# An antibody against a strand-and-loop surface of NAD kinase

How does an antibody grip a surface where charged side chains, exposed backbone and hydrophobic groups lie side by side? Every polar group it buries gives up water and needs a partner in return. That is our problem on NAD kinase (nadK) from Syntrophomonas wolfei. All structures and effects on binding here are computed, not measured, and reflect how a structure prediction model judges the interface.

Here is the target: MKIILVNNRFKENTEKKAQEIAGQLSALNVEVIIDNGLDEPYAGTVDFIMVLGGDGTMLRAARRYGQRAIPVLGVNMGTVGFLSNIEINELAEYLPLILREEYSLEARMMLEVAVFQQQSLLTRVFCLNELLLRSNSPRMLSFALEISGQKLEPYRGDGLIVSTTTGSTAYSLSAGGPIADPQLDAFIVTPVASHIINKRPLVVSPEREISLHLLEEREAIIGIDGQIKMDFGAENRVLIKRAPHPLLMVNLKAKPFFTSIDRSLQRQ

Here is the starting antibody Fv: VH: QVQLVESGGGVVQPGRSLRLSCTASGFKFSNYGVHWVRQAPGKGLEWVAAISYEGSNKYYAESVKGRFTISRDNSKNILFLQMDSLRLEDTAVYYCAKDHLWFGRSSYGMDVWGQGTLVTFSS VL: DIQMTQSPSSVSASVGDRVTITCRASQGISSWLAWYQQKPGKAPKLLIYAARSLQSGVPSRFSGSGSGSDFTLTISSLQPEDFATYYCQQANSYPLTFGGGTKVEHK

Predicted starting complex, target first:
């Protein structure tokens, strides 16, 4: 059995704990690959991914490994977020179940984001929470949103968020979007500081294709999961679809989403 | 230099056929939707037809539907309009025009126009 | 089909005048409207798309406004080269349709 152990090397306790857990797993004849974010993602076959840390570390793991249909377990190291399932002090209790594959999986929709320069594909990225389009200057943007080839009234404002239901509690929420049940598959399209009064957040079928481009020359940025940033201009276009594979989140311990919302949001 | 040049206009008899061509240069033709627009002498502009950048979607004004066929050859950078069952009311200068948005499936306006080709009738 | 009604059909104006041309759609077209200028014997020239976005190379004295069904093209200070016919065109849905035109001519 081979496991990837994902941590954040800039969190002092997570690196030490990752080495301890790797040692425990090795003693059980489990091959461990540590991903602390510095190297390229591990390309070989693995059976399981364990994420040590908060929601940010899970977002990186999802972008790196989410399309490979590998079970991913979030292990909380202190601050309770939306994406951890068990606490670090519970890992020894649950480890036998992990090794026997005695757990359920929850599918979480991901975005496939394709950014073009002119007609050439510049990059393709998968993300768990959201794509953000925003102004990179004091001037507002004027941009077009198409949903499956249908043009909506042009947007004017600071930008737009296209998020998954998992991302509904992240930047989309701060911009006025709804909290969505992460078990639903949908896009949530949330304007950022719109000057068009009747622009409301939209909930859109995951079968739609979403396209964004600027209607005027402006300096803009594409943000992915709040962790990747790209320049975006009048020569660029973004296409967004449901990713081919959902993130497969391991469920060992019941974690009621709705009764924990307030506690989880306070830690953001 | 971005350019569109129409050809194939002339004098025809009512009920006959004519094929217009439009040759594109100075831009990536296969990236853009293209249109035919006509203007009768002393009259306003009338949109006639459009074809998507890959050639799969075709749209027509009601006045020409069933009689005109738009097509394109992306390997040769040529737009065509096949005009069948011509009527006296089809008398016009015919322009080809490029849509503004690359890879668009809808129109954002026509930013480059040809000089036009005249279609008229003999008695 | 969406009918586009332009008014006035003609305007007599002098260099330096502010000229306003209106265009009304028979149904809502959001902001998907373009404005064109045409001089005699020449092809139309795109001035404005998406109701207010100025095409590259078009002087800033031209501006567009409006949304829904009512739109305006404004020339803030008419220049000698601006005597021409102006057309609006909806780009909201096929079939695309033009207004009847507005001729701006010497007083």
């Amino acid at each position: 059995m081979k496991i990837i152990l994902v941590n954040n090397r800039f969190k002092e306790n997570t690196e030490k704990k990752a080495q301890e857990i790797a040692g425990q797993l090795s003693a059980l004849n489990v091959e461990v690959i540590i991903d602390n974010g510095l190297d390229e993602p591990y390309a070989g076959t693995v059976d399981f991914i364990m994420v040590l840390g908060g929601d940010g570390t899970m977002l990186r793991a999802a972008r790196r490994y989410g399309q490979r249909a590998i079970p991913v377990l979030g292990v909380n190291m202190g601050t309770v977020g939306f994406l951890s399932n068990i606490e670090i002090n519970e890992l020894a209790e649950y480890l036998p179940l992990i090794l026997r594959e005695e757990y359920s999986l929850e599918a979480r929709m991901m975005l496939e984001v394709a950014v073009f320069q002119q007609q050439s594909l510049l990059t393709r990225v998968f993300c768990l929470n959201e794509l953000l389009l925003r102004s990179n200057s004091p001037r507002m943007l004027s941009f077009a949103l198409e949903i499956s080839g249908q043009k909506l009234e042009p947007y004017r404002g600071d930008g737009l968020i296209v998020s998954t239901t998992t991302g509904s509690t992240a930047y989309s929420l701060s911009a006025g979007g709804p909290i969505a049940d992460p078990q639903l598959d949908a896009f949530i399209v949330t304007p950022v500081a719109s000057h068009i009064i009747n622009k409301r957040p939209l909930v859109v079928s995951p079968e739609r294709e979403i396209s964004l481009h600027l209607l005027e020359e402006r300096e803009a940025i594409i943000g992915i999961d709040g962790q990747i940033k790209m320049d975006f201009g009048a020569e660029n276009r973004v296409l967004i679809k449901r990713a081919p594979h959902p993130l497969l989140m391991v469920n060992l311990k019941a974690k009621p989403f709705f009764t924990s919302i307030d506690r989880s949001l306070q830690r953001q | 230099q971005v350019q569109l040049v129409e050809s194939g206009g002339g004098v025809v008899q009512p009920g006959r056929s004519l094929r217009l061509s439009c040759t594109a240069s100075g831009f990536k033709f296969s990236n853009y939707g293209v249109h035919w627009v006509r203007q009768a002498p002393g009259k306003g502009l009338e949109w006639v037809a459009a074809i998507s950048y890959e050639g799969s979607n075709k749209y027509y004004a009601e006045s020409v539907k069933g009689r005109f066929t738009i097509s394109r050859d992306n390997s040769k950078n040529i737009l065509f309009l096949q005009m069948d069952s011509l009527r006296l009311e089809d008398t016009a200068v015919y322009y080809c025009a490029k849509d503004h948005l690359w890879f668009g499936r809808s129109s954002y306006g026509m930013d480059v126009w040809g000089q036009g080709t005249l279609v008229t009738f003999s008695s | 089909d969406i009918q586009m009604t332009q008014s006035p059909s003609s305007v007599s104006a002098s260099v330096g005048d502010r000229v306003t041309i209106t265009c009304r759609a028979s149904q809502g077209i959001s902001s998907w409207l373009a404005w064109y200028q045409q001089k005699p014997g020449k092809a139309p020239k795109l001035l404005i798309y998406a109701a207010r976005s100025l095409q590259s190379g078009v002087p800033s004295r031209f501006s567009g406004s409006g949304s829904g069904s009512d739109f305006t093209l404004t020339i803030s200070s008419l220049q000698p080269e601006d005597f021409a016919t102006y057309y609006c065109q909806q780009a909201n849905s096929y079939p695309l349709t033009f207004g009847g035109g507005t001729k701006v001519e010497h007083k």

Numbering runs sequentially along each chain. We compare each design with the baseline, the best one so far.

## The heavy-chain loops

We begin with heavy-chain p.Lys28Thr and p.Asn31Gln, in an antibody that cannot be placed reliably on the target. On this prediction, the pair would make binding no different. Placement stays uncertain, and we keep the starting sequence.

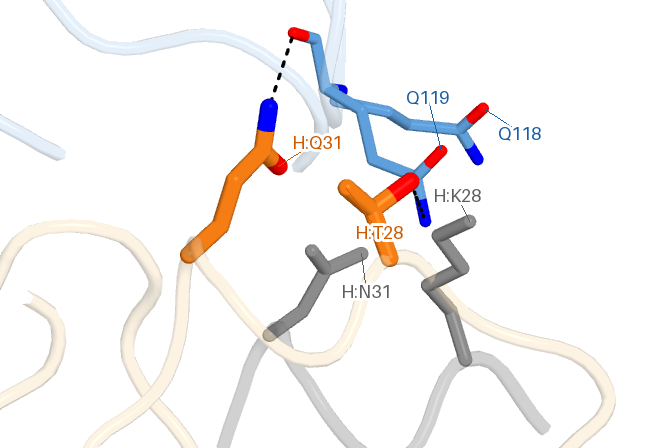
Heavy-chain p.Lys28Thr and p.Asn31Gln, with old side chains gray, new ones orange, and target Gln118 and Gln119 blue. These views use one predicted model apiece and draw its polar contacts as dashes; only those that persist from model to model count as bonds in the text.

Next, heavy-chain p.Lys28Thr comes with p.Leu101Phe, again without known contacts. In this binder, the pair is predicted to boost binding and becomes the baseline. The pose remains too doubtful to tell us why.

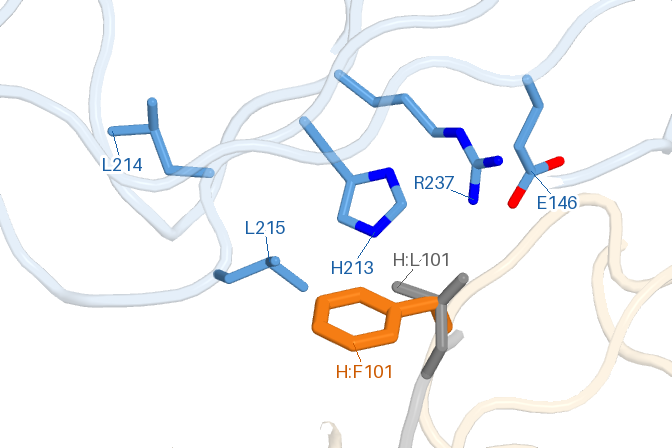
Heavy-chain p.Leu101Phe with target His213, Leu215 and Arg237.

Now take heavy-chain p.Phe101Leu and p.Ser107Asn, from that unsettled pose. This variant is expected to lose affinity, so we drop it. No trustworthy contacts explain the loss.

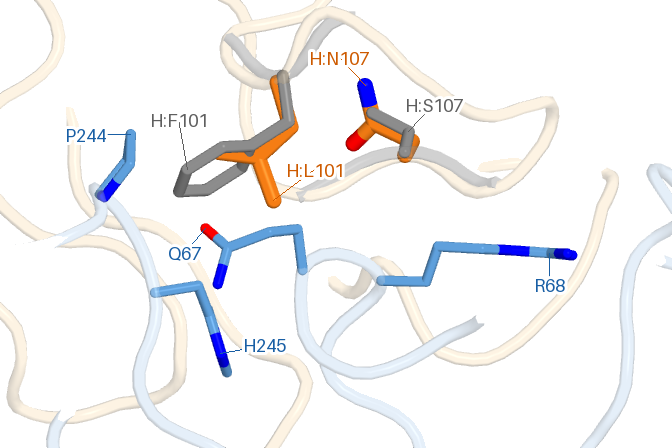
Heavy-chain p.Phe101Leu and p.Ser107Asn, the old binder overlaid on the new pose, with target Gln67, Arg68, Pro244 and His245.

From the same baseline come heavy-chain p.Ser56Arg, p.Phe101Leu and p.Gly104Ser. As modelled, they would make binding stronger, and all three stay. We now have a credible pose: heavy-chain Leu101 rests against target His213 and Arg237, and heavy-chain Ser104 hydrogen-bonds to target Glu146. Heavy-chain Arg56 finds no lasting partner. The new hydroxyl may help locate the loop, though its effect is not isolated.

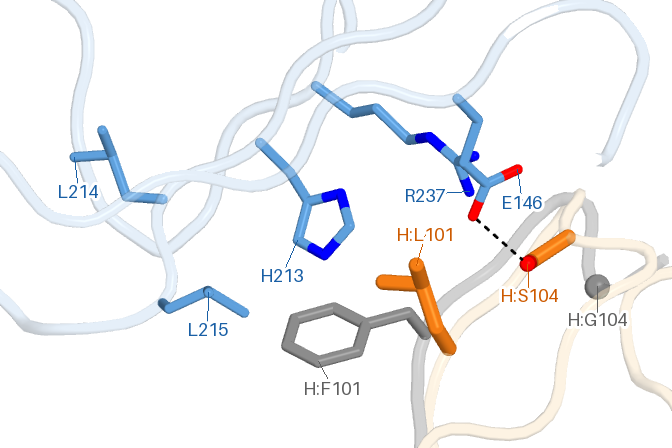
Heavy-chain p.Phe101Leu and p.Gly104Ser with target Glu146, His213 and Arg237.

## Around target Gln119 and the interface margins

Consider heavy-chain p.Tyr32Phe and p.Val34Met with light-chain p.Ser53Thr. The tyrosine hydrogen-bonds to target Gln119 and the serine to the backbone of target Leu215, while the valine has no stable contact. Together they slightly boost predicted binding and are carried forward. The phenylalanine now leans on Gln119, the threonine keeps the backbone bond, and the methionine remains unengaged. Light-chain Trp32 gains a hydrogen bond to the backbone of target Leu152, which may contribute.

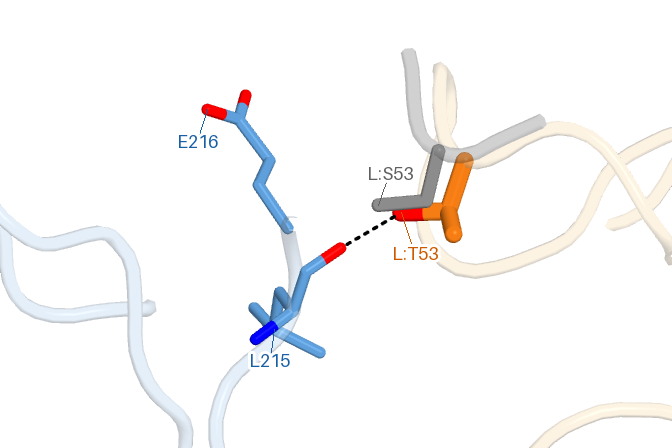
Light-chain p.Ser53Thr with target Leu215 and Glu216.

Heavy-chain p.Trp102Asn replaces a residue that lies against target Gln118, Gln119 and Arg237. It also hydrogen-bonds to the Gln118 backbone and, through its own backbone, to Arg237. The variant loses much of its predicted affinity and is set aside. The pose becomes unreliable, plausibly because a small amide cannot replace the broad indole.

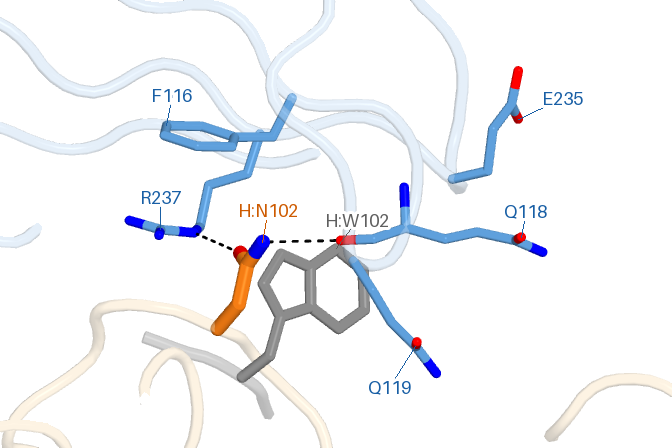
Heavy-chain p.Trp102Asn with target Gln118, Gln119 and Arg237.

Heavy-chain p.Arg56Ser and light-chain p.Gly28Arg alter two residues without consistent target contacts. On this prediction, they would make binding far weaker, so the baseline stands. No dependable pose remains, and the contacts offer no explanation.

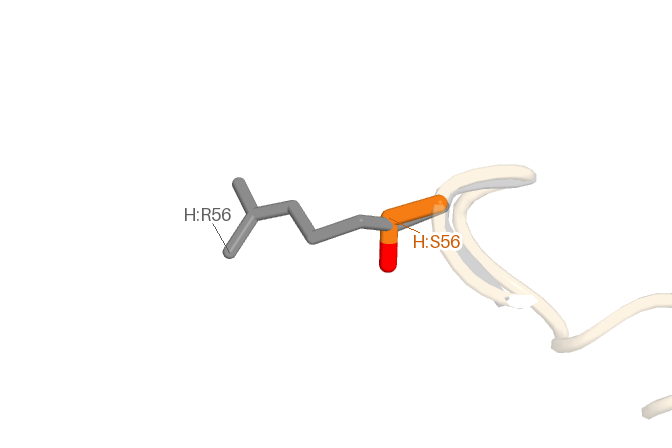
Heavy-chain p.Arg56Ser, with the old binder overlaid on the new pose.

Heavy-chain p.Phe103Gln removes a ring that meets target Phe116 and Gln119. In this binder, it reduces computed binding, and we keep phenylalanine. The glutamine only grazes target Arg237 and Leu239. Heavy-chain Trp102 picks up target Phe116 and Leu239, but heavy-chain Arg105 loses its salt bridge to target Glu209, and light-chain Trp32 its backbone partner. The ring probably helps seat the whole loop.

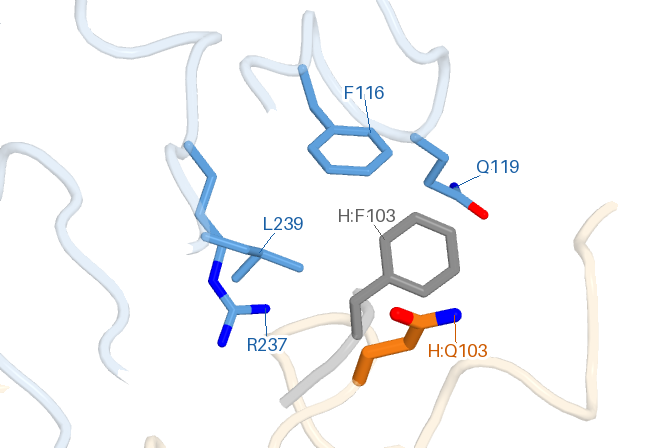
Heavy-chain p.Phe103Gln with target Phe116, Gln119, Arg237 and Leu239.

Heavy-chain p.Gly55Ala and p.Arg56Ser sit in CDR-H2, where neither residue steadily engages the target. The variant gains predicted affinity and becomes our baseline. Neither new residue engages it either, so contacts do not explain the gain. Since serine is tolerated here, suspicion for the earlier loss shifts toward light-chain p.Gly28Arg.

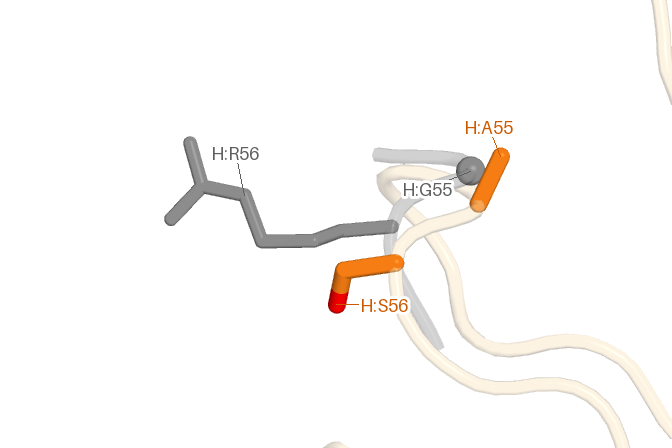
Heavy-chain p.Gly55Ala and p.Arg56Ser in close-up.

## The target's strands and neighbouring loops

Now pair heavy-chain p.Ala55Gly with p.Arg105His. The alanine has no regular partner, while the arginine forms the salt bridge to target Glu209. By this calculation, the pair would make binding weaker, and we discard it. The histidine merely brushes target Glu146, Gly149 and Glu209. New hydrogen bonds link heavy-chain Ser106 to the target Gly149 backbone and light-chain Ser30 to target Glu153. Losing the charge pair probably hurts, but the glycine may share the blame.

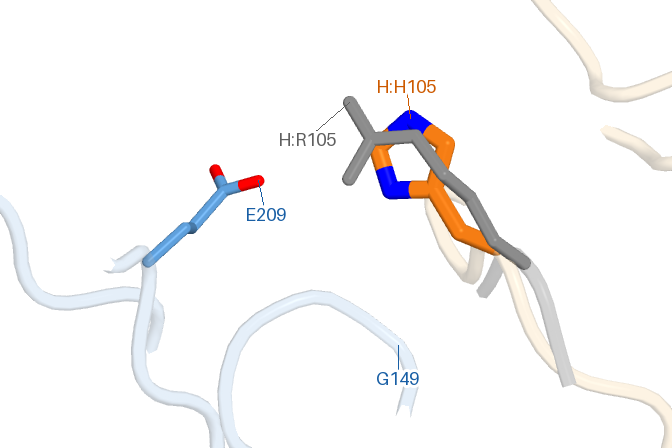
Heavy-chain p.Arg105His with target Gly149 and Glu209.

Light-chain p.Trp32Asn changes a CDR-L1 residue that covers target Lys151, Leu152 and Pro154 and hydrogen-bonds to the Leu152 backbone. Here the substitution sharply reduces predicted binding, so tryptophan stays. The antibody no longer settles convincingly, suggesting that this ring is another anchor.

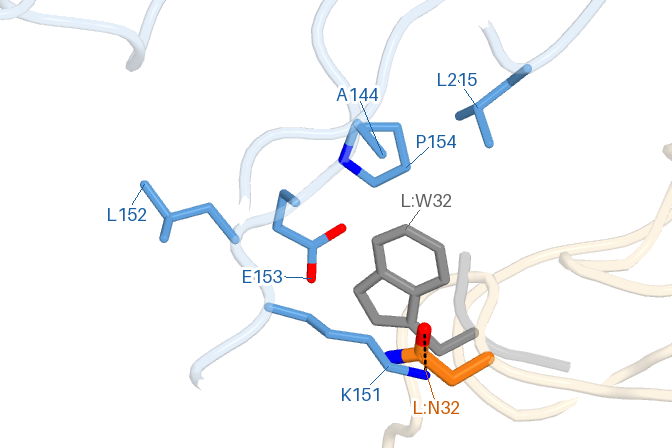
Light-chain p.Trp32Asn with target Lys151, Leu152 and Pro154.

Heavy-chain p.Leu101Ile moves the branch point of a side chain touching target His213 and Arg237. The variant loses affinity in the model and is not adopted. Isoleucine keeps His213 but misses Arg237. That loss may outweigh the new packing of heavy-chain Asn31, Trp102 and Tyr108 against target Gln119, Asn236 and Ala144, respectively.

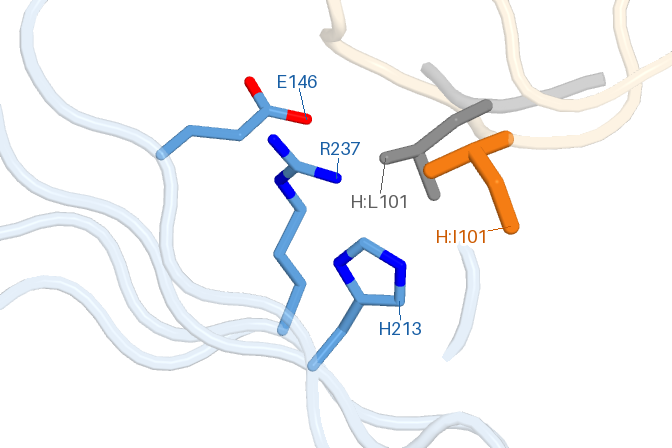
Heavy-chain p.Leu101Ile with target Glu146, His213 and Arg237.

Heavy-chain p.Ala55Gly returns, now with p.Tyr108Trp. The tyrosine hydrogen-bonds to target Glu146 and nestles against it, Lys151 and His213. On this prediction, the pair would weaken binding, and neither is kept. The larger ring reaches target Ala144 but lacks the Glu146 bond. Despite added packing elsewhere, heavy-chain Trp102 and Ser106 lose their hydrogen bonds to target Gln118 and Lys151, respectively. The hydroxyl may matter more than bulk, although the glycine again clouds the comparison.

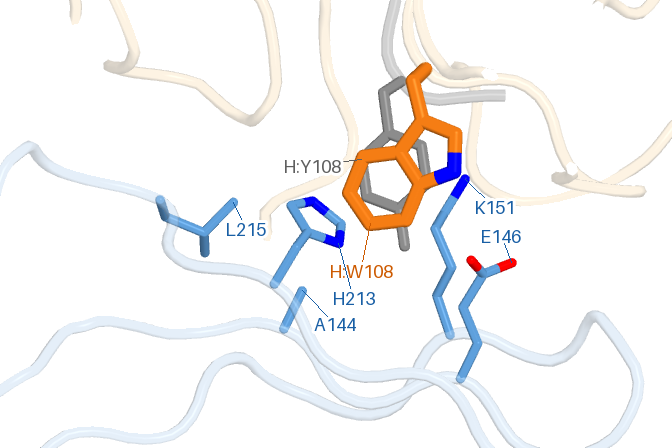
Heavy-chain p.Tyr108Trp with target Ala144, Glu146, Lys151 and His213.

Next, heavy-chain p.Ala55Gly accompanies p.Phe103Met, replacing the ring against target Phe116. In this binder, they are expected to reduce binding, and the baseline holds. Methionine bonds through its backbone to target Arg237 but leaves Phe116. Heavy-chain Ser106 switches its hydrogen bond from target Lys151 to the Gly149 backbone. As with glutamine, lost aromatic packing is a plausible cause, though here it is not isolated.

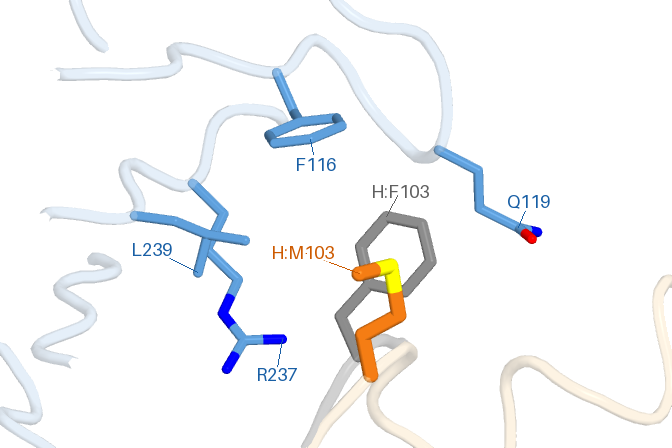
Heavy-chain p.Phe103Met with target Phe116 and Arg237.

## The light-chain loops and CDR-H3

Now combine heavy-chain p.Lys58Glu and p.Leu101Ile with light-chain p.Ser30Arg. The lysine has no persistent contact, the leucine touches target His213 and Arg237, and the serine touches target Glu153. This variant gains predicted affinity, and all three go forward.

Light-chain Arg30 retains the Glu153 contact and adds a hydrogen bond to the target Lys151 backbone. The isoleucine holds only His213, and the new glutamate finds no partner. Heavy-chain Trp102 trades target Gln118 for Phe116 and Asn236, while heavy-chain Ser106 again shifts its bond to target Gly149. Because isoleucine alone is unfavorable, the arginine's reach is an attractive explanation, but the charge reversal could contribute too.

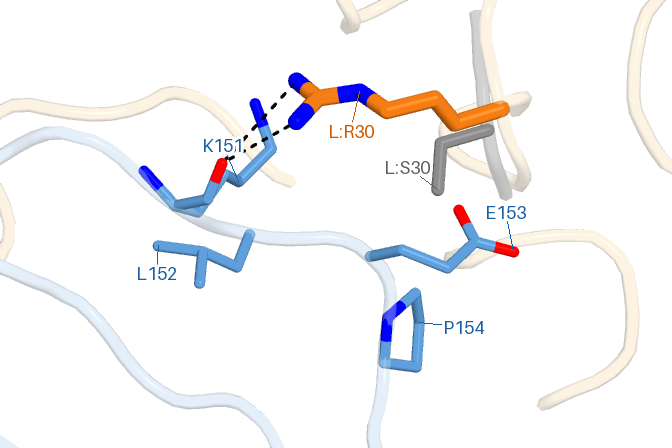
Light-chain p.Ser30Arg with target Lys151 and Glu153.

Heavy-chain p.Trp102Lys replaces the indole now lying against target Phe116, Gln119, Asn236 and Arg237. As computed, it would make binding far weaker, and we retain tryptophan. The pose turns uncertain, as with asparagine, suggesting that this patch needs a broad, flat side chain.

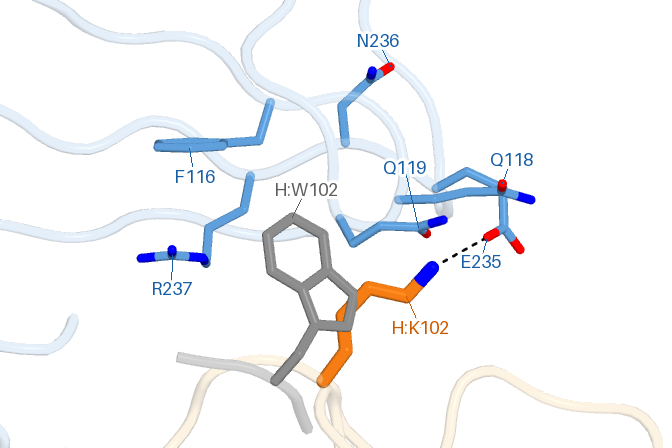
Heavy-chain p.Trp102Lys with target Phe116, Gln119, Asn236 and Arg237.

Light-chain p.Arg52Trp removes a positive charge in CDR-L2 near the likewise positive target Arg156. In this binder, it does not appreciably alter predicted binding, so the baseline remains. The tryptophan contacts target Ser142, Arg156 and Glu216, and both chains add contacts with target Leu215, but light-chain Arg30 loses its hydrogen bond. Gains and losses may simply cancel.

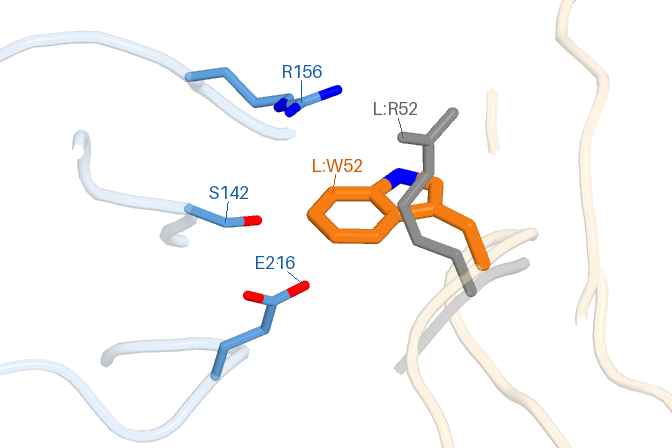
Light-chain p.Arg52Trp with target Ser142, Arg156 and Glu216.

## The whole interface

The best design carries heavy-chain p.Lys28Thr, p.Tyr32Phe, p.Val34Met, p.Gly55Ala, p.Lys58Glu, p.Leu101Ile and p.Gly104Ser, with light-chain p.Ser30Arg and p.Ser53Thr. It is predicted to bind far better than the start, with moderate confidence in its interface.

Here is its sequence: VH: QVQLVESGGGVVQPGRSLRLSCTASGFTFSNFGMHWVRQAPGKGLEWVAAISYEASNEYYAESVKGRFTISRDNSKNILFLQMDSLRLEDTAVYYCAKDHIWFSRSSYGMDVWGQGTLVTFSS VL: DIQMTQSPSSVSASVGDRVTITCRASQGIRSWLAWYQQKPGKAPKLLIYAARTLQSGVPSRFSGSGSGSDFTLTISSLQPEDFATYYCQQANSYPLTFGGGTKVEHK

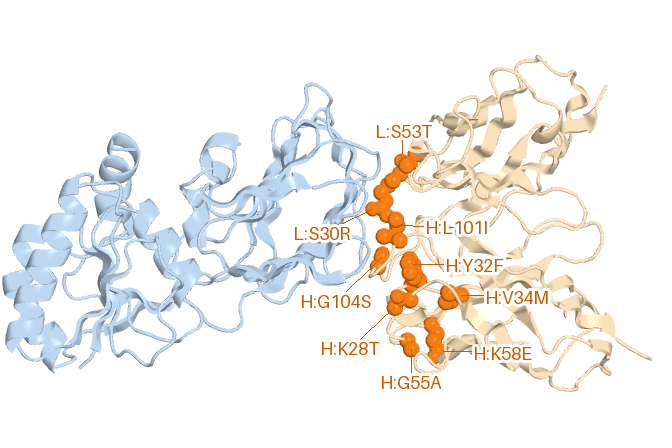
The final complex, with the target pale blue, the binder pale orange, and side chains that differ from the start as orange spheres.

So what does this target want? The predictions favor aromatic anchors: heavy-chain Trp102 and Phe103 around target Phe116 and Arg237, and light-chain Trp32 across target Lys151, Leu152 and Pro154. Single substitutions support all three. Heavy-chain position 101 suits a hydrophobic side chain against target His213, with leucine preferred to isoleucine in the direct comparison.

More tentatively, they favor matched polar partners: hydroxyls at heavy-chain 104 and 108 for target Glu146, arginine at heavy-chain 105 for target Glu209, and arginine at light-chain 30 for the target Lys151 backbone. Designs with alanine at heavy-chain 55 also fare better than those with glycine.

The predictions argue against polar or flexible replacements for the anchors, and possibly against arginine at light-chain 28. They give no reward for extra bulk that comes at the cost of existing hydrogen bonds.